# Nanobody variants against a NIPSNAP domain-containing protein

The target was a NIPSNAP domain-containing protein. Its binding site spanned helices and strands, mixing aromatic side chains with several positively charged ones.

Target sequence: MVTCVIHYRVDADKLAEFEQYAKLWISLVNKFGGQHQGYFLPSEGDNNLAIAMFTFASLAKYEEYRNASFADEDCQAAFEYAKQTKCIQSYRRSFMRPVFGE

Starting nanobody (VHH): QVQLVESGGGLVQPGGSLRLSCAASGFTFSSNAMTWVRQAPGKGPEWIAVIESNGSTLRTDSTKGRFTISRDNAKNTLYLQMTSLKPEDTALYYCAKESPSGEGGNYDYRGPGTQVTVSS

In silico complex, binder last:
């Protein structure tokens, strides 16, 4: 299994837009065989930090998702939404091995 | 304005090597993930590799470790080192600035591409 962990720098004046973006991507990742584990938006502390996590069974499954999202109309609309709102300032993306409790 | 310009393509024999370059301007190169995509005649775009802003890389199984993506943030340049080239690698290769979303395989800007032709 591989988990994509994304640390976003978000525009603190556009958290509502980022929340809408997050809702779109939870369903889109799940549509392509991922397991989205949620978005975490600022509550206390750093008002520009958001975190997202989603897991695929393998890196090969993540590759399939990447290729499919190029052709998918809903993914293209979600990418365009982020571009138009500019709610995301930057991101740092890591691919990690998940460990779960029993 | 965002500008991406690829170079280094050409005709090469099977088993050969090429190094593609992509000169970037009009955005903060070091803060953005960059990708290489190829498109063969009659096929859809195929994602090859991505390199994150911190230099971490991810590449497809289709190249089976023959292609290596890299970046030089001081020169605003993206590279693709290709080895053991095969006829099925024949395609237009273009670099792309990944979208600001980070969730999927989309790009908000791409270059015009450089042709790679692998033929005996």
């Amino acid at each position: 299994m591989v988990t994509c962990v994304i640390h976003y720098r978000v525009d603190a004046d556009k958290l509502a837009e980022f929340e809408q973006y997050a809702k779109l991507w939870i369903s889109l990742v799940n549509k392509f065989g991922g397991q989205h584990q949620g978005y975490f938006l600022p509550s206390e502390g750093d008002n520009n930090l958001a975190i997202a996590m989603f897991t695929f069974a393998s890196l090969a499954k993540y590759e399939e998702y990447r290729n499919a999202s190029f052709a998918d109309e809903d993914c293209q609309a979600a990418f365009e939404y982020a571009k138009q709102t500019k709610c995301i300032q930057s991101y740092r993306r890591s691919f990690m091995r998940p460990v779960f409790g029993e | 304005q965002v500008q991406l310009v690829e170079s280094g393509g050409g005709l090469v024999q099977p088993g050969g090597s090429l190094r593609l370059s992509c000169a970037a301007s009009g955005f903060t190169f070091s803060s953005n993930a960059m990708t290489w995509v190829r498109q063969a005649p009659g096929k859809g775009p195929e994602w090859i590799a991505v390199i994150e802003s911190n230099g971490s890389t991810l590449r497809t199984d289709s190249t089976k470790g023959r292609f290596t993506i890299s970046r030089d943030n001081a020169k605003n340049t993206l590279y693709l080192q290709m080895t053991s080239l095969k006829p099925e690698d024949t395609a237009l290769y273009y670099c792309a600035k990944e979208s600001p979303s980070g969730e999927g395989g989309n790009y908000d800007y791409r270059g015009p591409g450089t042709q790679v032709t692998v033929s005996s």

All structures and outcomes here were computed predictions of binding, not measurements. Numbering runs sequentially along each chain and follows no antibody scheme. Every mutation was in the binder, and the starting nanobody was the first running best.

## 1. G104I

The calculation neither favored nor disfavored G104I in CDR3, so it was not kept. Glycine had only grazed target W25, Y65, R66, S69 and F79, whereas isoleucine packed against them. Binder G105 lost its backbone hydrogen bond to target S69, which may have offset the added packing.

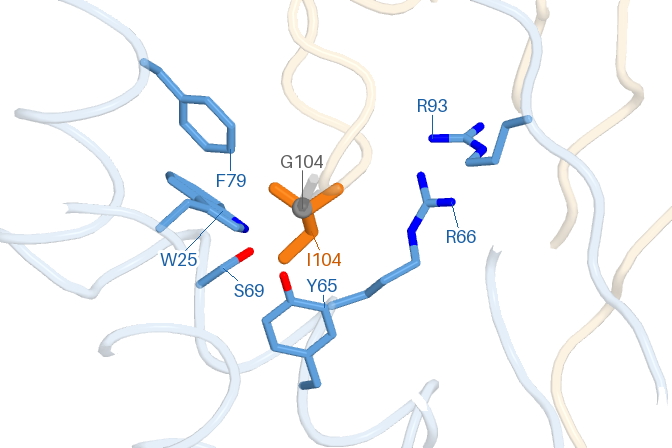
G104I, with the old residue gray, the new one orange, and target residues including W25, Y65 and S69 blue. Dashes in these pictures mark polar contacts in a single prediction; the text counts only contacts that most of the models share.

## 2. S101Y

S101Y in CDR3 came out about level with the running best and was set aside. Tyrosine kept serine's backbone hydrogen bonds to target Y8 and Y21 and its contact with F79, but traded packing against Y21 for A82, K83 and I88. The wider reach brought no predicted benefit.

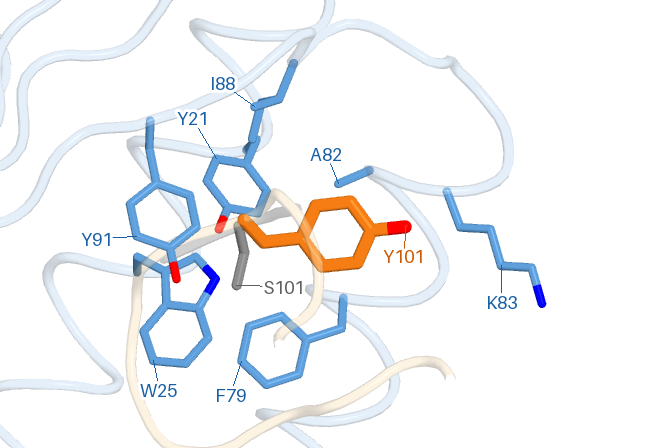
S101Y among target Y21, F79, A82, K83 and I88.

## 3. S101G

S101G was favored by the calculation and became the running best. Glycine retained only the backbone hydrogen bond to target Y8, but binder S99, P100 and E103 gained packing against target F79, K83 and I6, respectively. Removing the side chain may have let the surrounding loop settle closer.

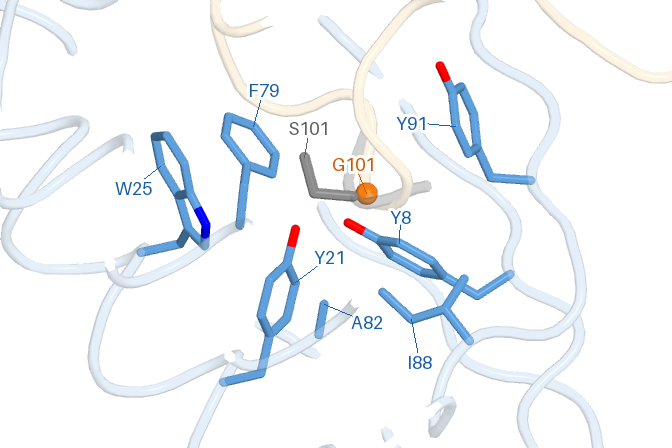
S101G with target Y8, Y21 and F79.

## 4. G102S

The calculation disfavored G102S in CDR3, and glycine stayed. Serine preserved the backbone hydrogen bond to target R93 and added contact with Y91, while binder E103 reached target F54. These contacts did not explain the decline; the loop may need a backbone shape that glycine adopts more easily.

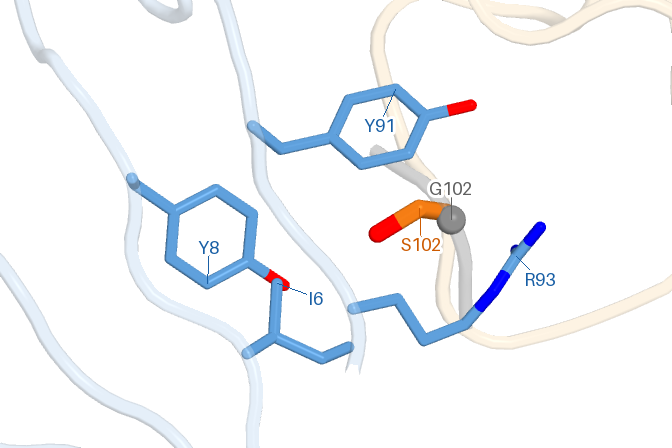
G102S beside target I6, Y8, Y91 and R93.

## 5. E98R

E98R in CDR3 was strongly disfavored and was dropped. Glutamate had formed salt bridges with target R66 on a helix and R93 on a strand. With arginine, the nanobody could not be placed reliably, plausibly because a positive charge now faced two others.

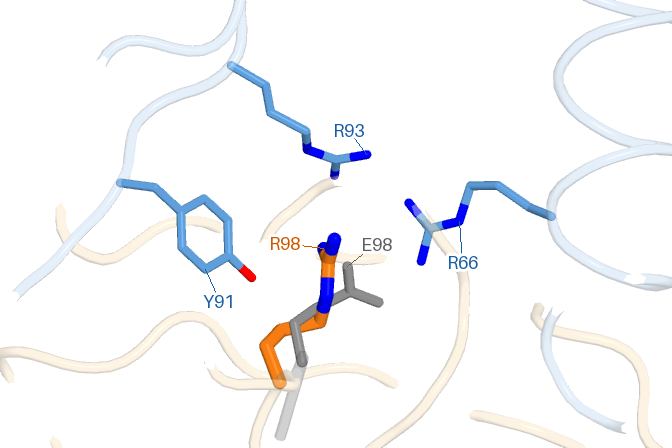
E98R near target R66, Y91 and R93.

## 6. G102R

The design carrying G102R was heavily disfavored against the running best. Glycine's backbone had hydrogen-bonded to target R93, but the mutant gave no dependable model of the complex. Together with the serine result, this suggested little tolerance for a side chain here, especially a long, positive one.

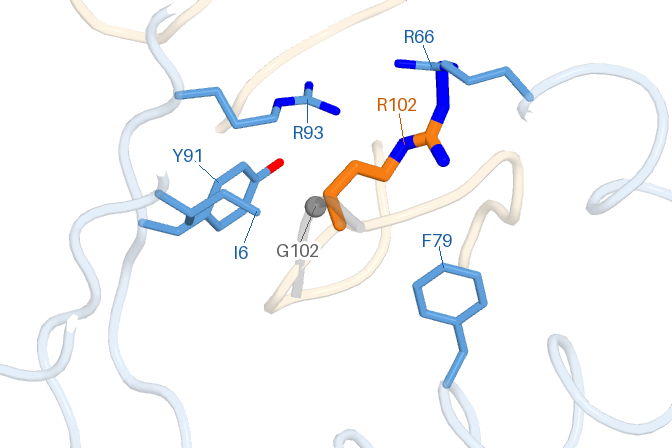
G102R with target R66, F79, Y91 and R93.

## 7. E52W

In CDR2, E52W was strongly disfavored by the calculation and discarded. Glutamate had rested against target R93 and formed a salt bridge with it. Tryptophan left the binding arrangement uncertain, probably through lost charge pairing, added bulk or both.

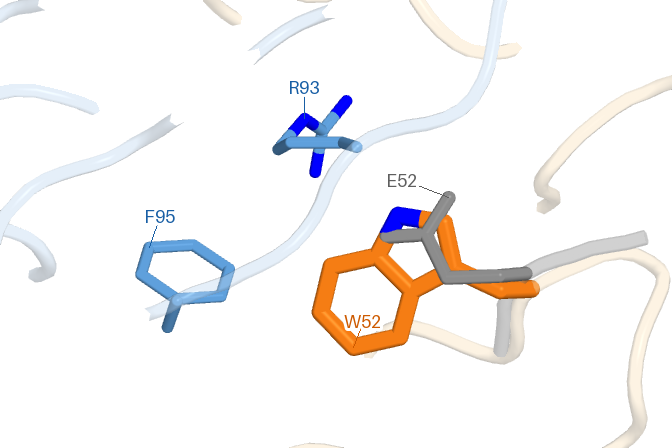
E52W beside target R93 and F95.

## 8. S99D

The calculation favored S99D in CDR3, which joined S101G in the running best. Aspartate kept serine's packing against target F79 and added a backbone hydrogen bond to Y91. Binder G105 and N106 gained hydrogen bonds to target Q76, and binder D108 formed a salt bridge with target K83. D99 made no salt bridge itself, so the benefit may have come from repositioning the loop or adding negative charge near a positive surface.

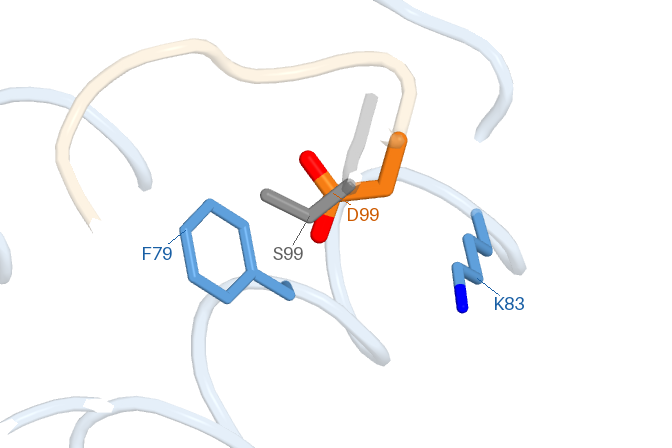
S99D with target F79 and K83.

## 9. G104S

G104S was favored and carried forward into the running best. Where glycine had made only glancing contact, serine packed against target W25, Y65 and F79 and hydrogen-bonded to S69. Binder G105 lost its bond to S69, and both recent bonds to target Q76 disappeared. Unlike isoleucine, a small hydroxyl side chain could apparently fill this space while replacing the lost bond to S69.

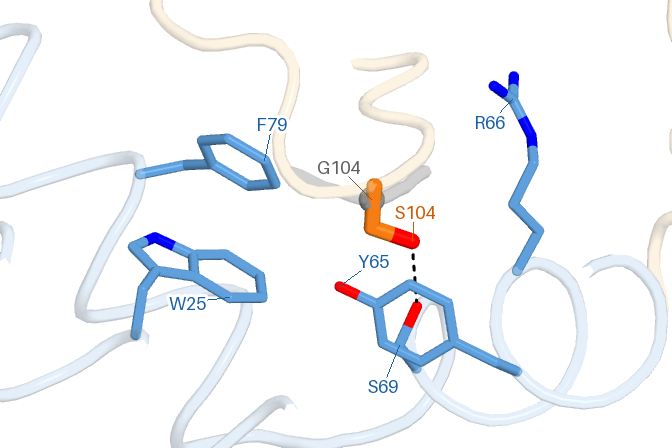
G104S among target W25, Y65, S69 and F79.

## 10. D108P

D108P in CDR3 was disfavored by the calculation, so aspartate remained. Proline gave up the salt bridge to target K83 and found no lasting contact of its own, while binder Y109 also lost its packing against that lysine. Both the missing charge and proline's constrained backbone could have contributed.

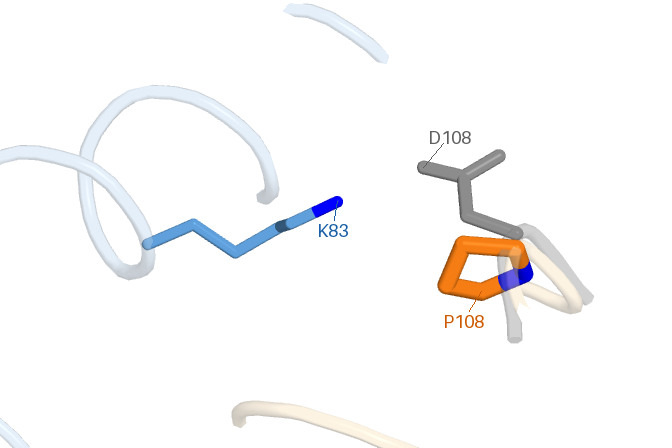
D108P beside target K83.

## 11. E98R

Made in the updated running best, E98R was again strongly disfavored. Glutamate now had a backbone hydrogen bond to target Y91 as well as its salt bridges to R66 and R93. Arginine yielded no trustworthy bound structure, suggesting that the gains elsewhere in CDR3 could not compensate for reversing this charge.

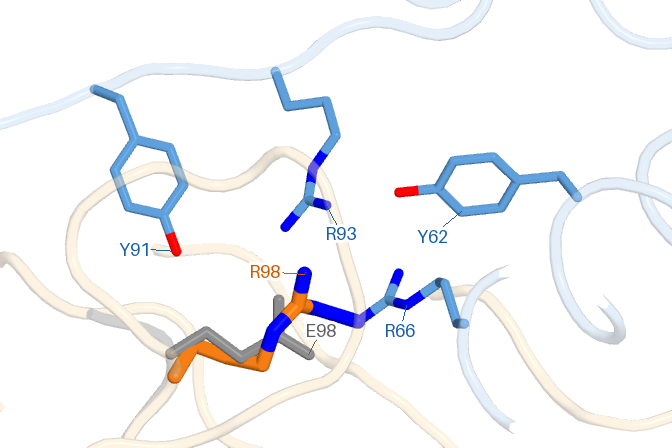
E98R with target Y62, R66, Y91 and R93.

## 12. E52W

E52W was also repeated in the updated running best, and the calculation disfavored it by a wide margin. Without the glutamate that paired with target R93, no reliable placement emerged. Binder E98, the other acidic partner of that arginine, was apparently not enough to rescue the design.

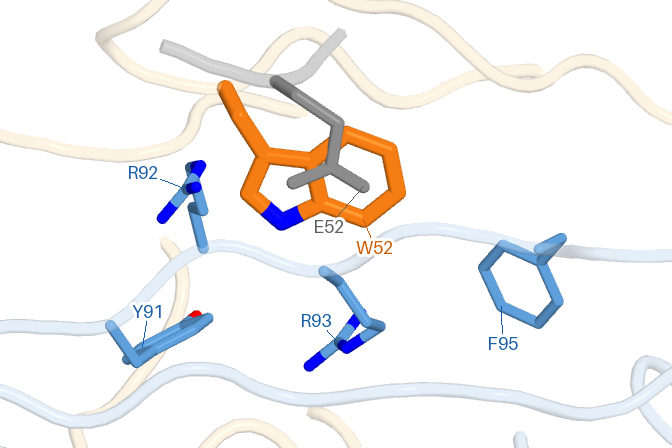
E52W near target Y91, R92, R93 and F95.

## 13. E98F

The calculation heavily disfavored E98F, leaving the running best unchanged. Phenylalanine had no charge to pair with target R66 and R93, and the complex could not be modelled with confidence. Since a neutral ring also fared badly, repulsion was probably not the whole explanation for the E98R result.

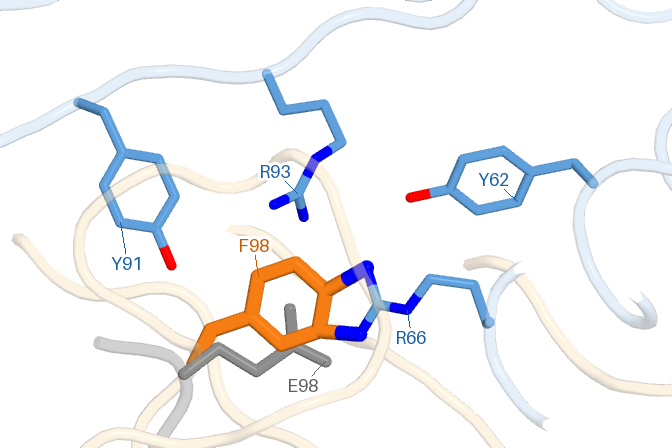
E98F among target Y62, R66, Y91 and R93.

## 14. E98D

E98D was disfavored and not kept, though it cost less than arginine or phenylalanine. Aspartate preserved the salt bridges to target R66 and R93 and the backbone bond to Y91, but binder Y109 lost contact with target K83. The shorter acid may have had to shift the loop to reach the same partners.

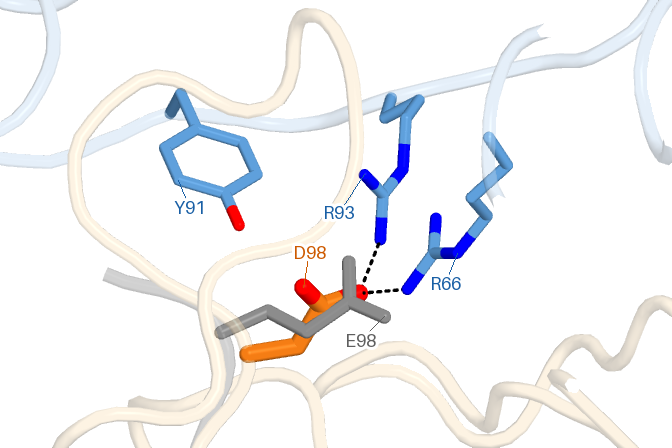
E98D beside target R66, Y91 and R93.

## 15. S104N

With S104N, the design was disfavored by the calculation, and serine stayed. Asparagine made the same packing contacts with target W25, Y65 and F79 and also hydrogen-bonded to S69. The contacts left the difference unexplained, although the larger amide may have fitted less comfortably.

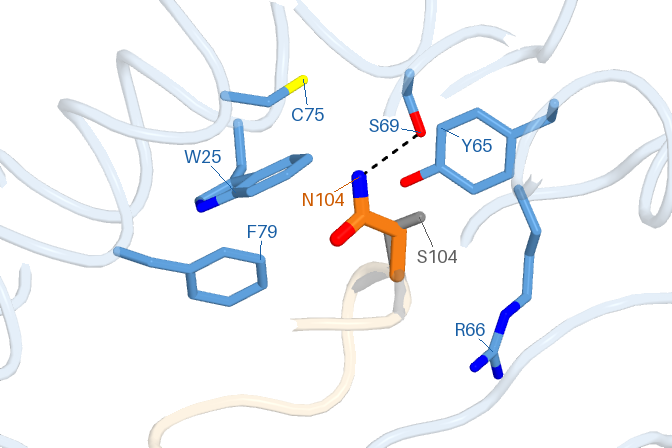
S104N with target W25, Y65, S69 and F79.

## 16. E103L

E103L in CDR3 was strongly disfavored and left out. Leucine kept the packing against target I6, Y21 and W25 and added F54, but lost glutamate's hydrogen bonds to Y8, Y21 and Y39. Binder S104 also lost its contacts with target Y65, S69 and F79, although binder G105 regained its bond to S69. Despite its aromatic lining, this pocket seemed to need a polar partner for its tyrosine hydroxyls.

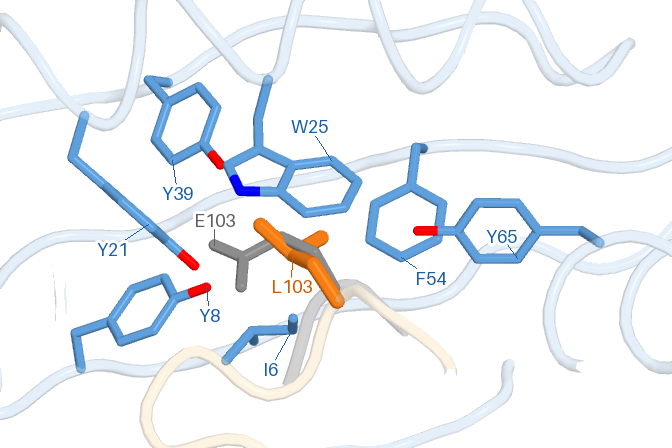
E103L among target I6, Y8, Y21, W25, Y39 and F54.

## The overall best design

The best design in the series combined S99D, S101G and G104S, all in CDR3. The calculation strongly favored it over the starting nanobody, and its interface was predicted with confidence.

Final sequence: QVQLVESGGGLVQPGGSLRLSCAASGFTFSSNAMTWVRQAPGKGPEWIAVIESNGSTLRTDSTKGRFTISRDNAKNTLYLQMTSLKPEDTALYYCAKEDPGGESGNYDYRGPGTQVTVSS

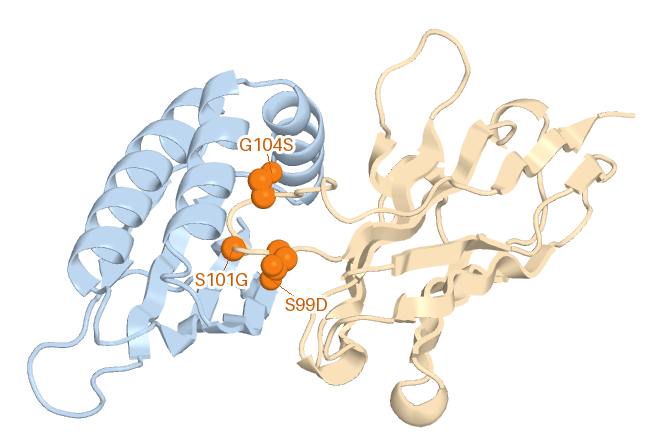
The whole final complex, with the target pale blue, the binder pale orange, and the side chains that differ from the start as orange spheres.

## What this target wants from a binder

The predictions favored acidic binder residues facing the target's positive charges: E52 against R93, E98 against R66 and R93, and D108 against K83. Glutamate was preferred to aspartate at binder position 98. Binder E103 appeared to be another anchor, hydrogen-bonding to target Y8, Y21 and Y39.

Around these anchors, the calculation favored aspartate at binder position 99, glycine at 101 and 102, and a small, hydrogen-bonding serine at 104. Binder W47, L58 and Y107 supplied further modelled packing against a surface including target Y62, F70 and F95, but were never varied.

The changes to avoid, for predicted binding, were bulky or positive replacements for the anchoring glutamates, a hydrophobic residue at 103, a side chain at 102, and proline at 108. Extra packing alone was a poor guide: the favored designs kept their charge pairs and used small residues in the middle of CDR3.